# Editing a nanobody against UPF0102 protein ENJ55_00280

The target is UPF0102 protein ENJ55_00280 from a Hyphomicrobiales bacterium.

Target sequence: MKHNKRQIAEKKGRKAENLAVWWFRLQGYRIIARREKTPKGEIDIIAVRGKTLVFVEVKARADFQRGIQAIAPYQIRRIIAAARYWRSTTKNQQNHVYRFDIVLVKPYLLIKHIKNAFDETGRAI

Starting nanobody, numbered sequentially rather than by an antibody scheme: QVQLQESGGGLVQPGGSLRLSCAASGSVSSIILMGWYRQPPGKQREWVATIFSSGDIIYADSVKGRFAISRDNAKNTVYLQMNDLKPEDTAVYYCNAVTVRGNSWGQGTQVTVSS

The predicted pose of the binder on its target:
Amino acid sequence: MKHNKRQIAEKKGRKAENLAVWWFRLQGYRIIARREKTPKGEIDIIAVRGKTLVFVEVKARADFQRGIQAIAPYQIRRIIAAARYWRSTTKNQQNHVYRFDIVLVKPYLLIKHIKNAFDETGRAI
Amino acid sequence: QVQLQESGGGLVQPGGSLRLSCAASGSVSSIILMGWYRQPPGKQREWVATIFSSGDIIYADSVKGRFAISRDNAKNTVYLQMNDLKPEDTAVYYCNAVTVRGNSWGQGTQVTVSS
């Protein structure tokens, strides 16, 4: 039971990630990495277009409310830390403008792409 | 720390309108998104609308077309314009802000839609 639920959740997450990758490629982005592991955490997607480098967090949930609620402060801190680590250890990224995006996915392949959802220092409203 | 103060609640007849305000203070530069939730009498708190610092907006289906969320960056204030109010919109409305450090909630403002 527990094992089966985890397998289903992983398969659902991979489908949402595949959809997000497709979405970015349609927008002209090249995918540099997927599920990139760092000592500070995992980055779901790293994509590039021109001089813009995007760190993407994908949230797959039953509805957008649950997707929004899954945007937790600790996860935001983890993604920022992971991105900083990746930038410090990866060559040939010196002239890029960095961006953090969130992609919300719900059933029947519905997607909401929030561009520039936050930055390394937090975003003022 | 971000502090949130809601205002603008009250008693209104069905079909009426109200505008709620949520003024943010403190470490407002760290806010990633703000939104409105509501808790109807005897029910669980439910999501209403969210506005991201990017300007992206998402609404709950139950309020789409009737409610509008907006932001005034100069005043660090988020608004919820509520039109065509129905008795089922009766609830305590809460403002929420998500930052890199945590979630902040206001104390709530009562909206009552009744004849």

All structures and binding effects described here are computed, not measured.

## Round 1: D56K

Problem: What follows when D56K reverses a charge in the binder's CDR2 loop?

Solution: The design ranks far lower. K56 still touches target I114, but the salt bridge to target K112 disappears, and the pose shifts, losing contacts with target F64, I68 and I71. Repulsion between the lysines may be responsible. The starting nanobody remains the working design.

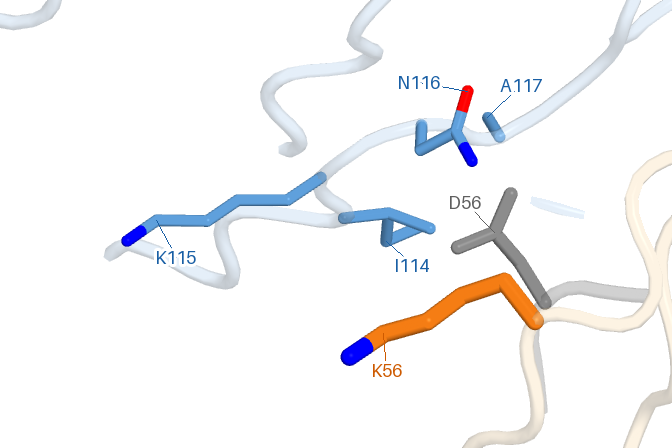
D56K near target I114, K115, N116 and A117, with the old binder overlaid on the new pose (old side chain gray, new orange, target blue). The close-ups each come from a single predicted structure, whose polar contacts are dashed; the text goes by what most predictions agree on, which may be fewer bonds.

## Round 2: V100I

Problem: Does the extra carbon of V100I, in CDR3, matter?

Solution: The ranking is essentially unchanged, so V100 stays. Isoleucine preserves the backbone's hydrogen bond to target R77 and adds packing against that residue, without evident benefit.

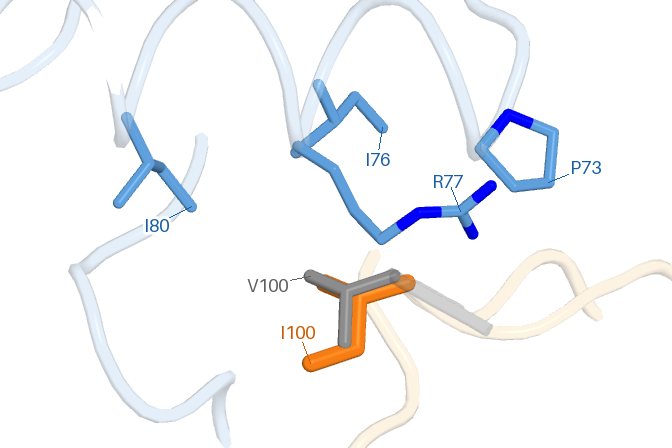
V100I beside target P73, I76, R77 and I80.

## Round 3: S29T/V98L

Problem: How does S29T/V98L, enlarging side chains in CDR1 and CDR3, fare?

Solution: The modelled interface improves, and this becomes the working design. T29 retains the backbone hydrogen bond with target A124. Where V98 touches only target P73, L98 also reaches I71. That added hydrophobic contact is a plausible explanation, although neither edit is tested alone.

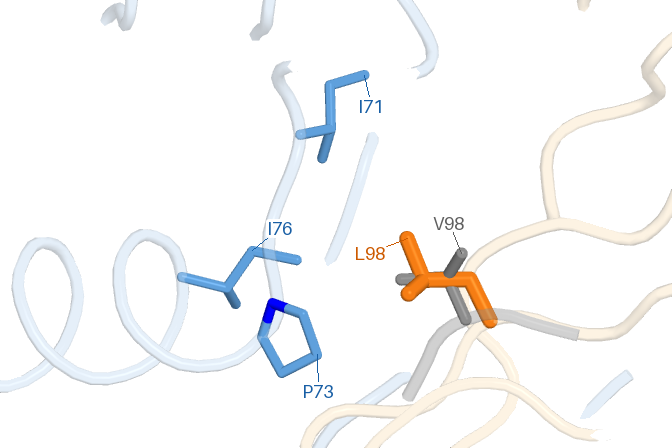
V98L beside target I71, P73 and I76.

## Round 4: T50Y/D56E

Problem: What does T50Y/D56E do by giving CDR2 a ring and a longer acid?

Solution: It is predicted to diminish binding greatly and is dropped. Y50 and E56 still meet target I68 and I114 respectively, but the binder's framework residue W47 loses its packing on I68. Tyrosine may crowd this patch, though glutamate could also contribute.

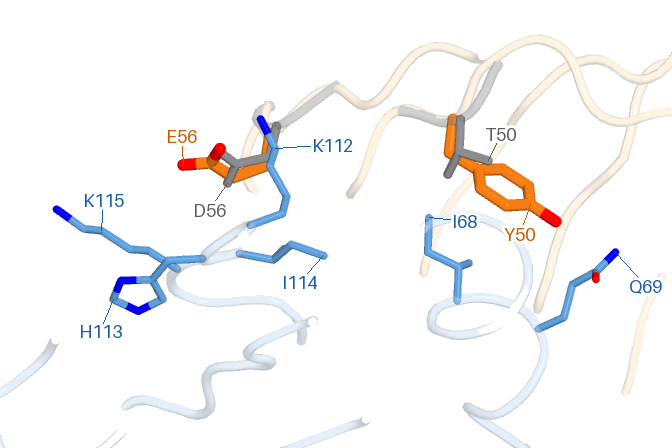
T50Y/D56E with target I68, Q69 and K112 through K115.

## Round 5: T50I

Problem: What about T50I alone, which keeps threonine's branching but removes its hydroxyl?

Solution: This ranks far lower, so T50 remains. Both side chains rest against target I68, but binder L98 now loses target I71. Since tyrosine is also larger than threonine, the position may have little spare room.

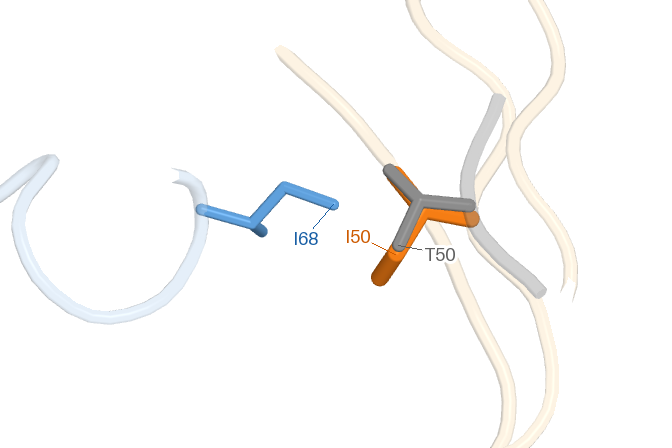
T50I next to target I68.

## Round 6: I31F/I32L

Problem: How does CDR1 respond to the hydrophobic swaps I31F/I32L?

Solution: The modelled interface deteriorates, and the pair is set aside. I31 packs against target I125 and shares a backbone hydrogen bond with target R123, whereas F31 makes no consistent contact. L32 keeps target I76 and F118. The ring may fit poorly, but its effect is not isolated.

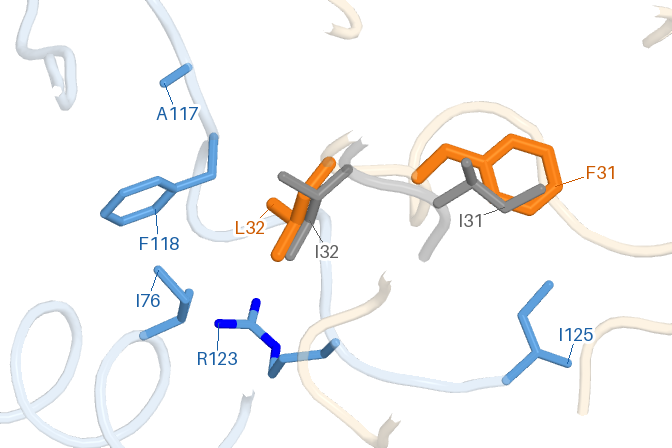
I31F/I32L among target I76, F118, R123 and I125.

## Round 7: T29R/F52L

Problem: What comes of T29R/F52L, adding charge to CDR1 and removing a ring from CDR2?

Solution: The pair ranks far below the working design. R29 keeps the backbone bond to target A124. L52 still touches target I114 but trades I71 for I68, while binder D56 loses I114. Leucine may fill this hydrophobic space less well than phenylalanine.

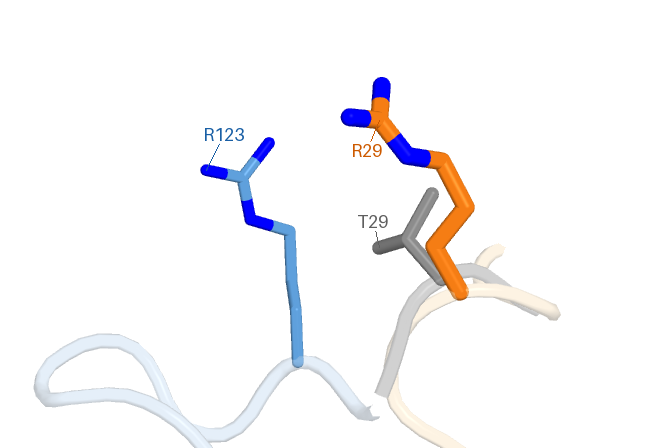
T29R near target R123, with the old binder overlaid on the new pose.

## Round 8: F52K/S53R

Problem: What happens when F52K/S53R places two positive charges in CDR2?

Solution: Predicted binding diminishes sharply, and both edits are discarded. Beforehand, F52 lies against target I71 and I114, while S53 bonds to the backbone of target A117 and touches R123. The variant cannot be placed reliably, so its contacts are unknown; burying charge among isoleucines would probably be costly.

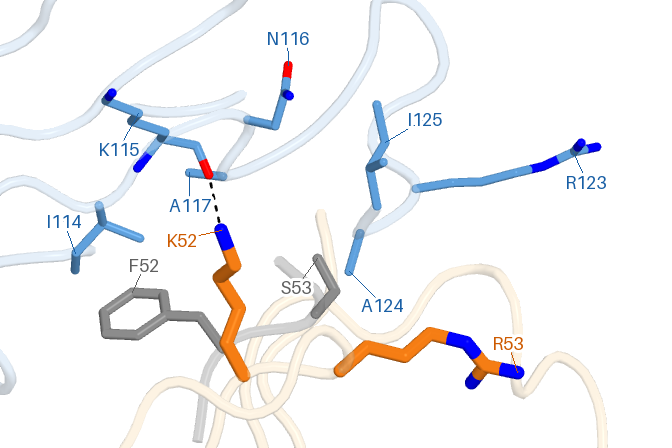
F52K/S53R with target I114 through A117 and R123 through I125.

## Round 9: F52I/T99R

Problem: Where does F52I/T99R, with a branched CDR2 residue and a CDR3 arginine, rank?

Solution: Far lower, leaving the working design unchanged. I52 keeps target I114 but not I71, and binder D56 loses I114. R99, like T99, only grazes target P73. New contacts with target A124 and R77 apparently cannot compensate.

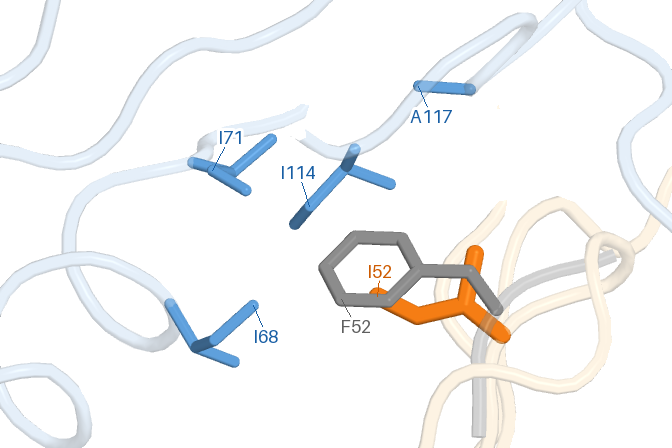
F52I among target I68, I71, I114 and A117.

## Round 10: D56V/G102D

Problem: What is the effect of D56V/G102D, moving a negative charge from CDR2 to CDR3?

Solution: Predicted binding holds about level, and the pair is not adopted. V56 touches target I114 as D56 does, and binder position 102 still scarcely meets target P73. The working design's model lacks the original salt bridge to target K112, so removing the acid may cost little.

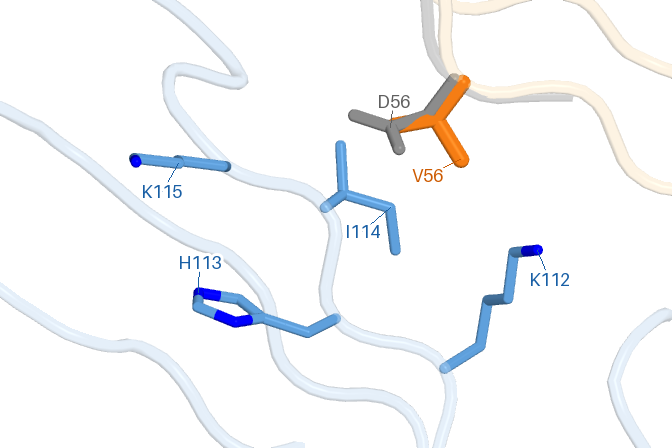
D56V beside target K112 through K115.

## Round 11: F52L/D56E

Problem: How do two earlier CDR2 edits behave when combined as F52L/D56E?

Solution: The modelled interface deteriorates severely, so neither is kept. L52 retains only target I114, and E56 merely brushes target K112, H113 and I114. Binder T50 and L98 also lose target I68 and I71 respectively. Every replacement of F52 so far ranks far lower, suggesting the ring matters, though each comes with another edit.

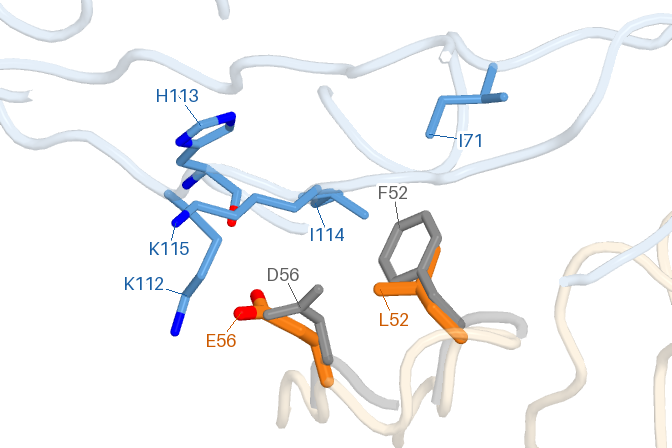
F52L/D56E with target I71 and K112 through K115.

## Round 12: I58L/R101F

Problem: What does I58L/R101F, rebranching a CDR2 residue and making a CDR3 residue aromatic, change?

Solution: The rank is much the same, and the working design stands. L58 reproduces the packing of I58 against target F64, I68 and K112. F101, like R101, hardly reaches target P73 and R77, perhaps leaving its chemistry little to act on.

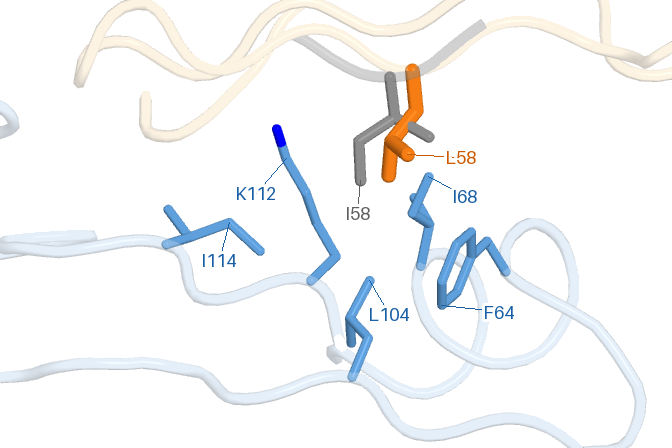
I58L among target F64, I68, L104, K112 and I114.

## Round 13: T29S/I58L

Problem: What if T29S/I58L pairs that leucine with the original CDR1 serine?

Solution: The modelled interface is about as good, and the edits are not carried forward. S29 exchanges the backbone bond with target A124 for a bond and packing with target R123. L58 again preserves its contacts, suggesting that both positions tolerate close relatives.

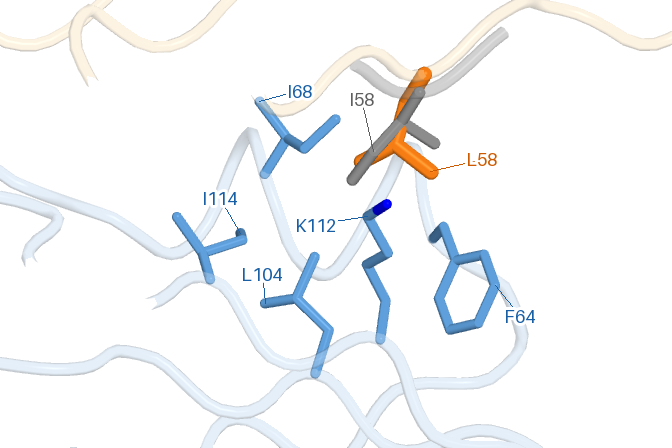
I58L with target F64, I68 and K112 nearby.

## Round 14: I32R/S53F

Problem: How does I32R/S53F, adding bulk to CDR1 and CDR2, turn out?

Solution: It ranks lower and is dropped. R32 keeps target I76 and F118, adds G122, and bonds to the backbones of target D119 and E120. F53 still bonds to target A117 and spreads onto N116, F118 and D119. Binder T50 loses target I68, but contacts mostly grow, so they do not readily explain the decline.

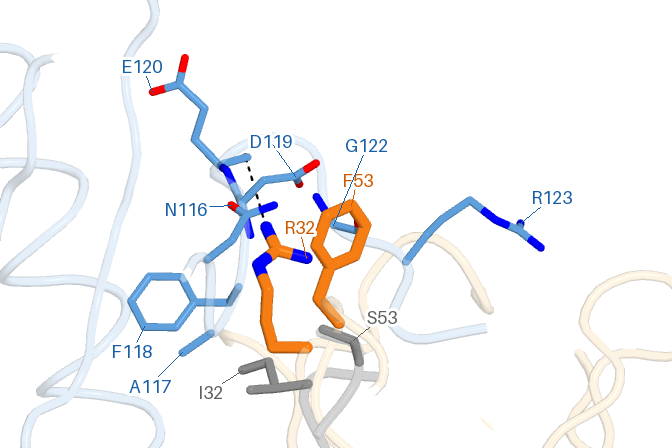
I32R/S53F with target N116 through E120, G122 and R123.

## Round 15: V100I/G102D

Problem: What results from bringing two CDR3 edits together as V100I/G102D?

Solution: The pair is predicted to boost binding and joins the working design. I100 keeps its backbone hydrogen bond to target R77, and D102, like glycine, only skims target P73. These unchanged contacts leave the gain unexplained.

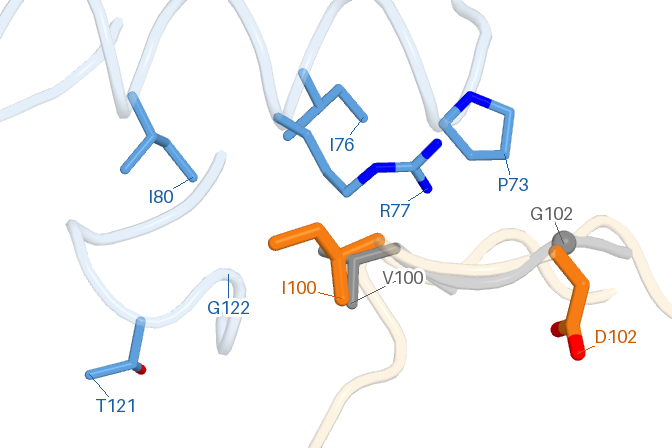
V100I/G102D near target P73, I76, R77 and I80.

## Round 16: L33F

Problem: What does L33F do by introducing a ring into CDR1?

Solution: The design ranks higher, and the edit is kept. L33 hardly reaches target I68, whereas F33 packs against both I68 and I71, probably filling a hydrophobic gap. The binder's framework residue R71 also gains a hydrogen bond to the backbone of target I125.

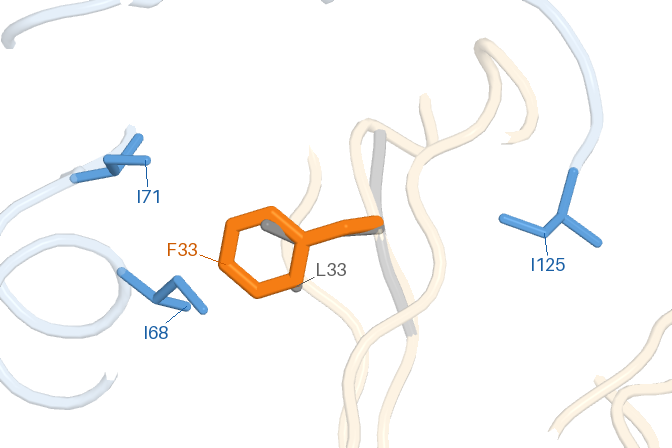
L33F beside target I68, I71 and I125.

## The resulting design: S29T/L33F/V98L/V100I/G102D

The best design ranks far higher than the start, and its interface is predicted with confidence.

Final sequence: QVQLQESGGGLVQPGGSLRLSCAASGSVTSIIFMGWYRQPPGKQREWVATIFSSGDIIYADSVKGRFAISRDNAKNTVYLQMNDLKPEDTAVYYCNALTIRDNSWGQGTQVTVSS

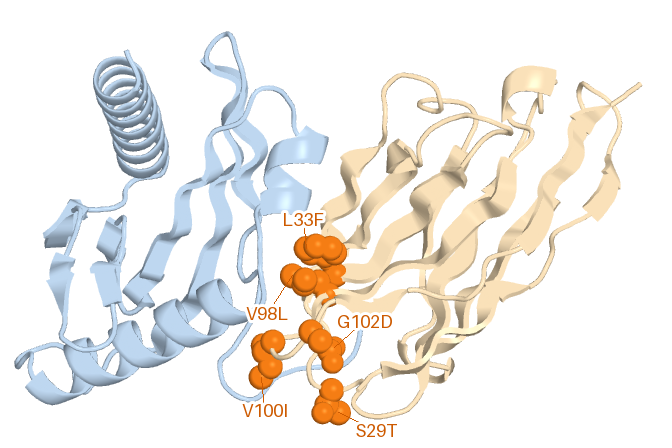
The final complex, with the target pale blue, the binder pale orange and side chains that differ from the start as orange spheres.

## What this target wants

The predictions favor well-fitted hydrophobic side chains over target I68, I71, P73 and I114. The binder supplies aromatic F33, W47 and F52, aliphatic L98 and compact T50, while isoleucine or leucine at 58 covers target F64. Binder I32 meets target I76 and F118, and binder I31, M34 and nearby framework residues surround target I125.

Polar contacts complete the modelled interface. The backbones of binder T29 and I31 bond to target R123, and that of binder I100 to target R77. I100 and D102 are favored as a pair. Binder D56 forms a salt bridge with target K112 in the final model, although valine is tolerated alongside G102D.

The predictions argue against lysine at binder position 56 and larger residues at 50. On the evidence of paired edits, they also discourage replacing F52, using glutamate at 56, or adding bulk at 31, 32 and 53, even when that bulk creates more contacts.